Mutating a minibinder against a Lysinibacillus DUF2268 protein

The target is a DUF2268 domain-containing putative zinc-dependent protease from Lysinibacillus, possibly a single domain of the full protein. Its binding site combines a helical surface, bearing both hydrophobic and polar side chains, with neighbouring loops rich in hydrogen-bonding groups.

Target sequence: MAVVSTDKWLNEFVNARKFTRKDELTSLQCSILCNRLVKLFRDGLPEEIHYTLQQQGLFLPHEEVDVEKLKKQKVWDCVQQEFLYLQRKWNGPSIPIYIFPITQQQTITNKNGVAYPHSLFLFVGDLQKQELQALFAHEYNHVCRIHILKKNFR

Starting minibinder, 70 residues: MNPENLTEEQKKRVMKIVLKMDEDNITEEDVEELKEIFGPDSFFGKKAQRAYERKSAKFLEKILLQILFH

All structures and binding effects described here are computed rather than measured. At the start, the binder's first helix lies against target Ala137, His138 and His142, and its second meets target Gln128, Gln130 and Glu131. Its third runs from target Glu131 and Leu135 to the loop around target Asn110. Every mutation is in the binder, and each mutant is made from the best design so far.

Do Leu19 to Gln, Phe38 to Trp, Ser42 to Asp and Arg50 to Asn favour or disfavour binding?

Result: They are predicted to disfavour it strongly, and the starting design stays. Originally, Leu19 grazes target His138, Phe38 rests on target Gln130 and Glu131, Ser42 hydrogen-bonds to that glutamate, and Arg50 bonds to target Thr107 and Asn110. The mutant has no reliable pose, so the cause is unclear.

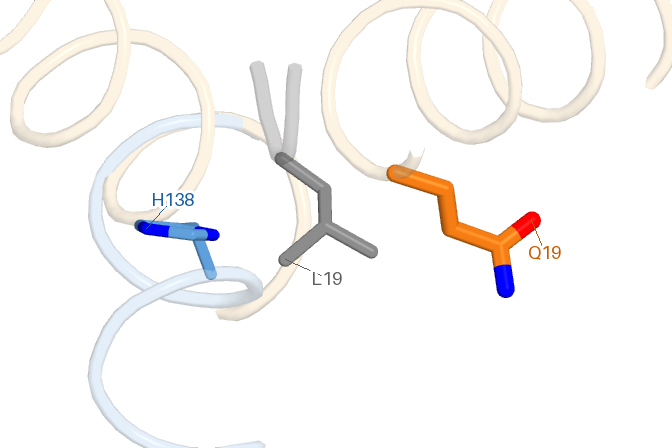
Leu19 to Gln is overlaid on the earlier pose near target His138, with the old side chain gray, the new one orange and target residues blue. Here and below, any dashes link polar atoms that lie close in one sampled model; only those that persist from model to model count as bonds in the text.

How does the mutant with Pro3 to Lys, Met15 to Leu and Asp22 to Phe rank against the best design so far?

Result: Far below it in predicted binding, so it is dropped. In the first helix, Met15 lies against target Ala137 and His138, while Asp22 hydrogen-bonds to target His138 and His142. A phenyl ring cannot make those bonds, which may contribute, but no dependable structure emerges.

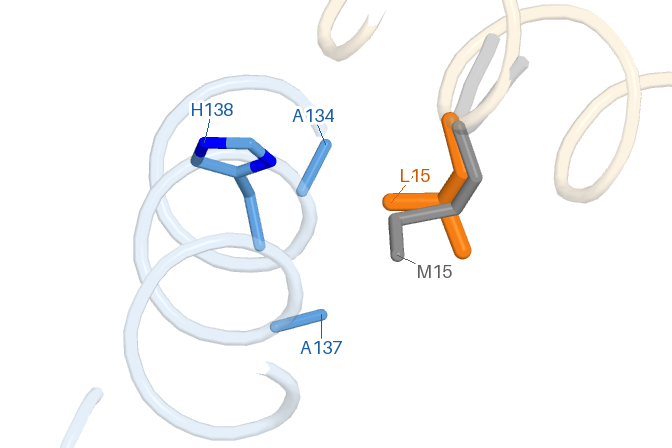
Met15 to Leu is shown with target Ala134, Ala137 and His138.

With Asp22 to Glu, Phe38 to Ala, Phe44 to His and Lys47 to Arg, does the binder gain or lose affinity?

Result: It loses much of its predicted affinity and is set aside. The mutations span all three helices, putting at risk Phe44's packing against target Glu131, Ala134 and Leu135 and Lys47's bonds to target Asn110 and Asn112. The mutant's placement is uncertain, and no single mutation can be blamed.

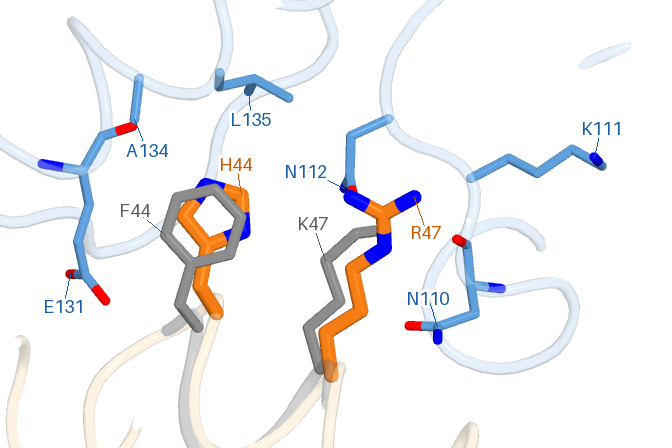
Lys47 to Arg and Phe44 to His are overlaid on the earlier pose near target Asn110, Asn112, Glu131 and Leu135.

Does Ser42 to Ile make this a weaker binder?

Result: Yes, much weaker in the prediction, so serine stays. Ser42 sits in the loop before the third helix and hydrogen-bonds to target Glu131. The mutant cannot be placed reliably, but a branched hydrophobic side chain plausibly suits this polar spot poorly.

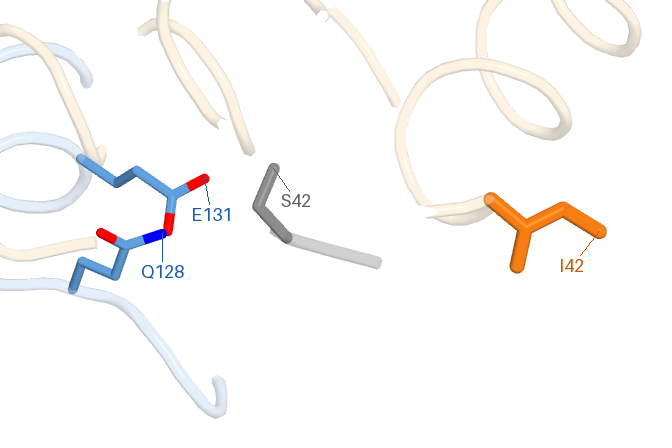
Ser42 to Ile is overlaid on the earlier pose near target Gln128 and Glu131.

Is the combination of Pro3 to Ala, Phe43 to Ser and Phe44 to Leu affinity-enhancing, affinity-reducing or neutral?

Result: It is computed to be strongly affinity-reducing and is discarded. Early in the third helix, Phe43 covers target Leu127 and Phe44 covers target Ala134 and Leu135. Shrinking both may leave this hydrophobic patch underfilled, though there is no trustworthy pose to confirm it.

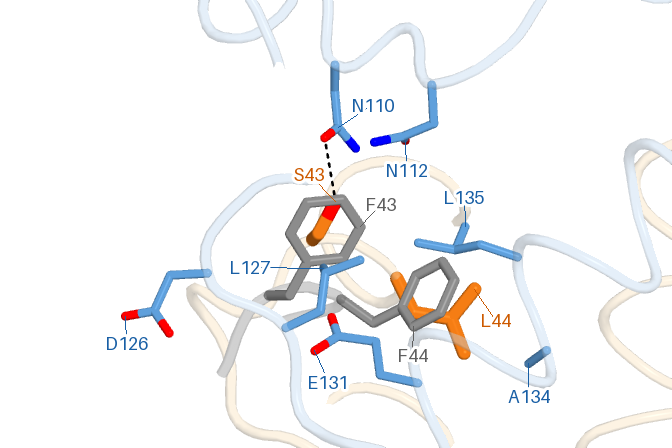
Phe43 to Ser and Phe44 to Leu are shown with target Leu127, Glu131, Ala134 and Leu135.

Do Val18 to Leu, Phe43 to Tyr and Phe44 to Leu favour or disfavour binding?

Result: They favour predicted binding, and all are carried forward. Leu18 keeps valine's contact with target His138 and also reaches target Ala134, which Leu44 gives up. Tyr43 stays against target Leu127, adds packing with target Asn112 and Leu135, and hydrogen-bonds to Asn112. A ring with a hydroxyl seems suited to this border between hydrophobic and polar surface, although the credit cannot be divided. Leu44, also present in the previous mutant, is evidently acceptable in this company.

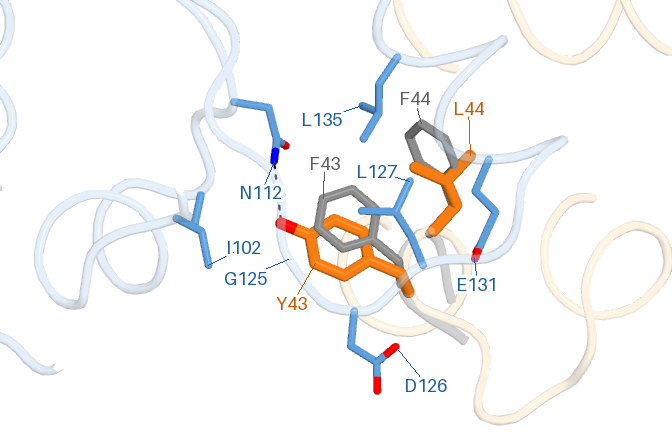
Phe43 to Tyr and Phe44 to Leu are shown with target Asn112, Leu127, Glu131 and Leu135.

Where do Glu4 to Met, Asp22 to Tyr and Phe38 to Lys place the binder relative to the best design so far?

Result: Far below it in modelled binding, and none is kept. Glu4 bonds to target Gln130 through its backbone, so its side chain may matter less than Asp22's fit against the target histidines or Phe38's ring packing. Without a credible pose, that remains an inference.

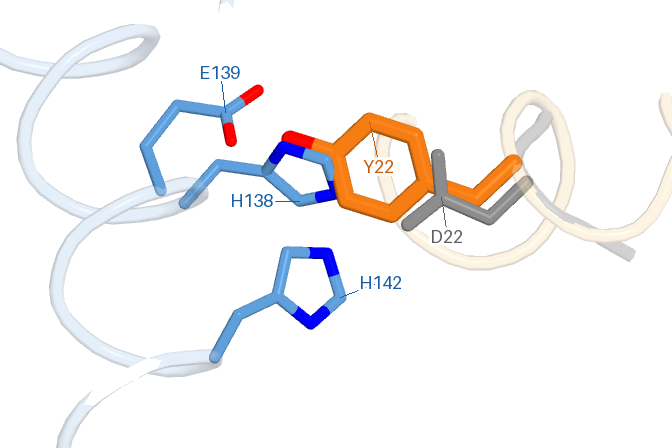
Asp22 to Tyr is overlaid on the earlier pose near target His138, Glu139 and His142.

Does Leu19 to Tyr gain or lose affinity for the target?

Result: It gains predicted affinity, giving a new best design so far. Leucine at this first-helix position only brushes target His138 and Arg145. Tyrosine settles against target His138, Asn141, His142 and Arg145 and hydrogen-bonds to Asn141. This lone mutation earns the credit, probably because the larger ring fills unused space while offering a polar group to polar neighbours.

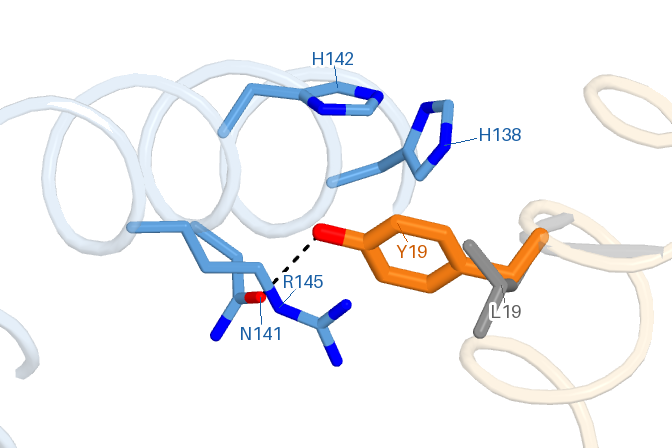
Leu19 to Tyr is shown with target His138, Asn141, His142 and Arg145.

Do Tyr19 to Asp, Lys47 to His and Arg54 to Ile weaken the binder?

Result: Yes, predicted binding falls sharply, and they are dropped. Aspartate lacks Tyr19's broad packing surface, and the other replacements may fall short of the target loop, where Lys47 bonds to Asn110 and Asn112 and Arg54 to the backbone of Ile108 and Thr109. The new contacts cannot be established.

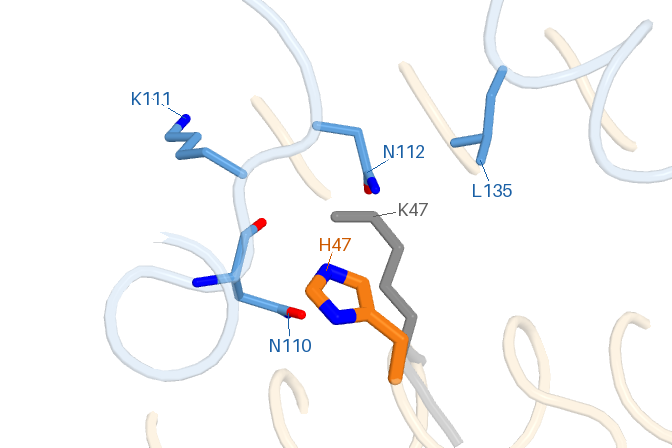
Lys47 to His is overlaid on the earlier pose near target Asn110, Lys111, Asn112 and Leu135.

Do Glu4 to Asp, Leu18 to Pro and Asp22 to Glu enhance affinity, reduce it or leave it alone?

Result: They greatly reduce computed affinity and are not retained. Asp4 loses the backbone bond to target Gln130. Pro18 loses contact with target Ala134 and may distort the first helix. Glu22 still bonds to target His138 and His142 but lies near target Glu139, where like charges could repel.

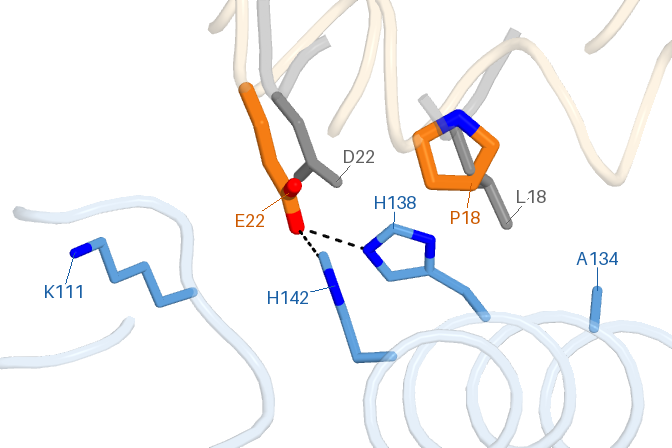
Asp22 to Glu and Leu18 to Pro are shown with target Lys111, Ala134, His138 and His142.

Is binding favoured or disfavoured by Glu4 to Ser, Lys11 to Arg, Lys12 to Ala and Ser42 to Glu?

Result: It is predicted to be favoured, and all are carried forward. Ser4 bonds to target Gln133, replacing the backbone bond to target Gln130. Where Lys11 only skimmed target Tyr85, Arg11 forms a salt bridge with target Glu82, and binder Pro3 gains contacts with target Tyr85 and Gln133. Position 12 makes no lasting contact in either form. Glu42 trades serine's bond to target Glu131 for bonding and packing with target Gln128. The new contacts together may outweigh its closeness to the negative charge of Glu131.

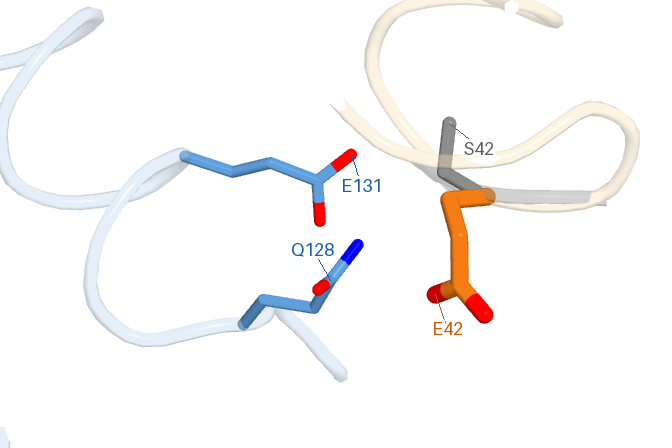
Ser42 to Glu is shown with target Gln128 and Glu131.

How does a mutant with Met1 to Ser, Arg11 to Lys, Tyr19 to Leu and Lys47 to Leu rank against the best design so far?

Result: Far below it in predicted binding, so it is set aside. The binder adopts a different pose. The salt bridge to target Glu82 disappears, Leu19 lies against target Leu149 and Phe153, and Leu47 merely grazes target Asp43 instead of bonding to target Asn110 and Asn112. The lost polar contacts may have helped fix the binder's orientation.

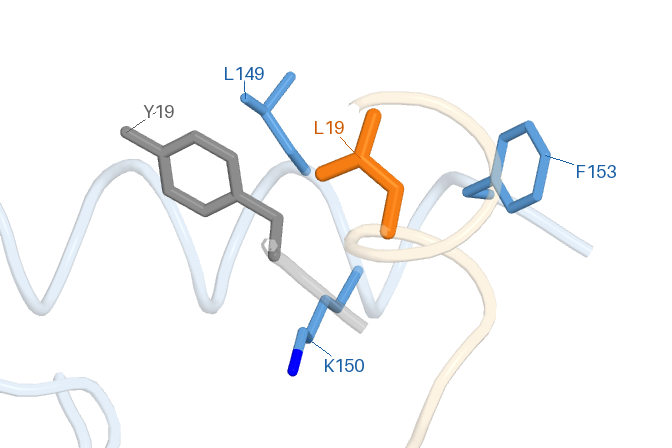
Tyr19 to Leu is shown near target Leu149, Lys150 and Phe153, with the earlier binder overlaid on the mutant's pose.

Is affinity gained or lost with Arg11 to Ser, Phe38 to Glu, Tyr43 to His and Arg54 to Tyr?

Result: A large loss is predicted, and the mutant is discarded. Serine cannot reproduce Arg11's salt bridge, Glu38 would put an acid near target Glu131, and histidine may not span Tyr43's contacts, now including target Gln106. These are only possibilities, since the binding arrangement is unresolved.

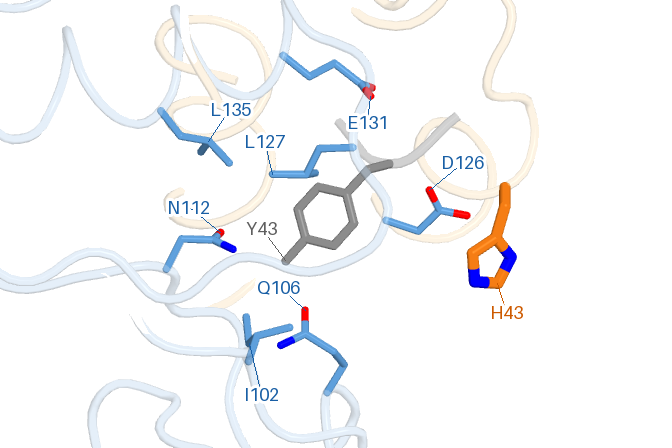
Tyr43 to His is overlaid on the earlier pose near target Gln106, Asn112, Leu127 and Leu135.

Do Asn2 to Trp, Asp22 to Thr and Lys47 to Asn make a weaker binder?

Result: Yes, it is expected to be far weaker, and none is kept. Asn2 hardly meets target Tyr85, so disruption of Asp22's bonds to the target histidines or Lys47's to the target asparagines seems the likelier cause. No convincing pose is available to check.

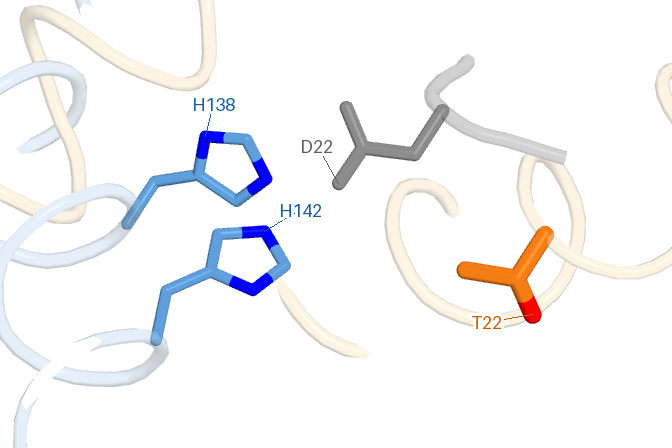
Asp22 to Thr is overlaid on the earlier pose near target His138 and His142.

Is Phe38 to His affinity-enhancing, affinity-reducing or neutral?

Result: Strongly affinity-reducing in the prediction, so phenylalanine stays. From the second helix, Phe38 presses against target Gln130 and Glu131 and makes a backbone hydrogen bond to target Gln128. Histidine yields no dependable pose, suggesting that a smaller, more polar ring cannot supply the same packing.

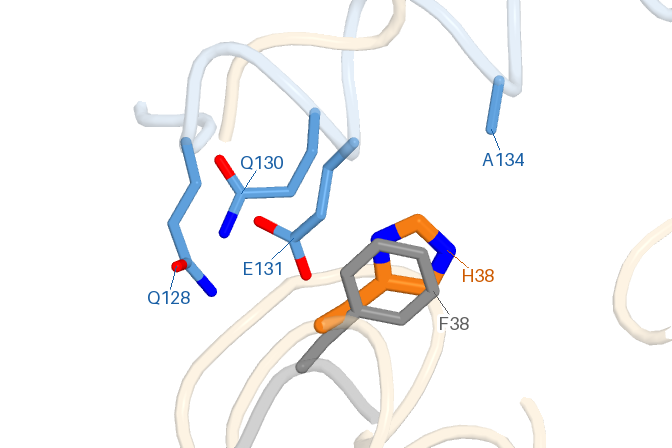
Phe38 to His is overlaid on the earlier pose near target Gln128, Gln130, Glu131 and Ala134.

Do Asn2 to Met, Tyr19 to Asn and Arg50 to Ser favour or disfavour binding?

Result: They strongly disfavour modelled binding and are dropped. Asn19 bonds to target His138 but lacks tyrosine's packing and its bond to target Asn141. Ser50 loses arginine's bonds to target Gln106 and Asn110. Met2 finds no stable partner, binder Pro3 leaves target Tyr85, and both Pro3 and Ser4 lose their bonds to target Gln133. Any of these losses could contribute.

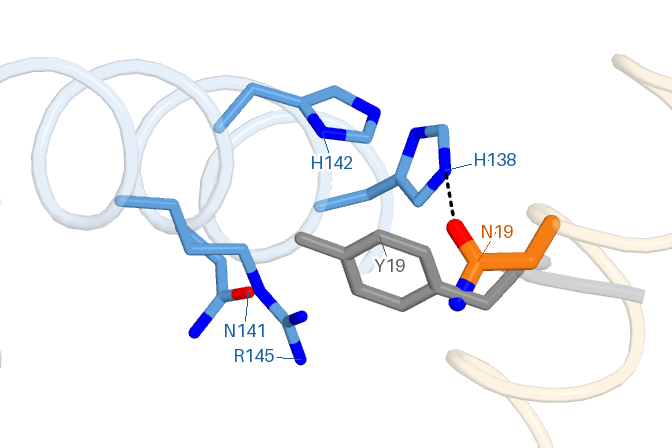
Tyr19 to Asn is shown with target His138, Asn141, His142 and Arg145.

The best design overall carries Glu4 to Ser, Lys11 to Arg, Lys12 to Ala, Val18 to Leu, Leu19 to Tyr, Ser42 to Glu, Phe43 to Tyr and Phe44 to Leu. Its predicted binding is far better than the starting design's, and its interface is modelled with confidence.

Final sequence: MNPSNLTEEQRARVMKILYKMDEDNITEEDVEELKEIFGPDEYLGKKAQRAYERKSAKFLEKILLQILFH

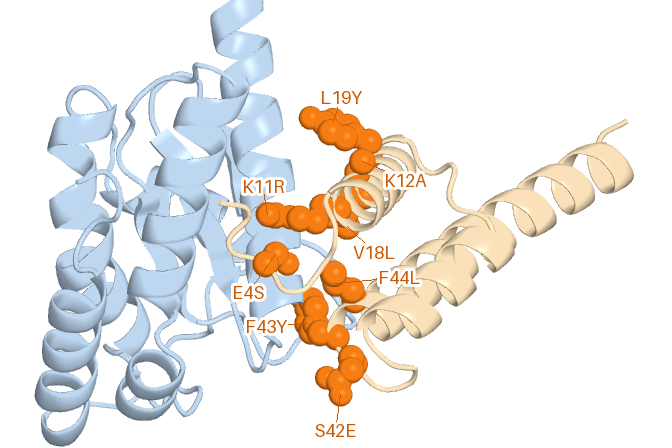
The final complex shows the target in pale blue and the binder in pale orange, with side chains that differ from the start as orange spheres.

What does this target want from a binder? The predictions most clearly favour tyrosine at binder position 19, against target His138, Asn141, His142 and Arg145, and phenylalanine at 38, against target Gln130 and Glu131. At binder position 42 they favour a polar residue such as serine or glutamate over isoleucine. Each of these positions has a single mutation as evidence.

Combined mutations give softer support to binder Leu18, Tyr43 and Leu44 over the hydrophobic patch of target Leu127, Ala134 and Leu135. Around it, the predictions favour binder Asp22 at the target histidines, Arg11 opposite target Glu82, Ser4 beside target Gln133, and the long hydrogen-bond donors Lys47, Arg50 and Arg54 along the target loop from Gln106 to Asn112. They argue against shrinking the binder's aromatic residues at 19, 38 and 43, putting proline at 18, or replacing Asp22 or Lys47, although only the change at 38 is tested on its own.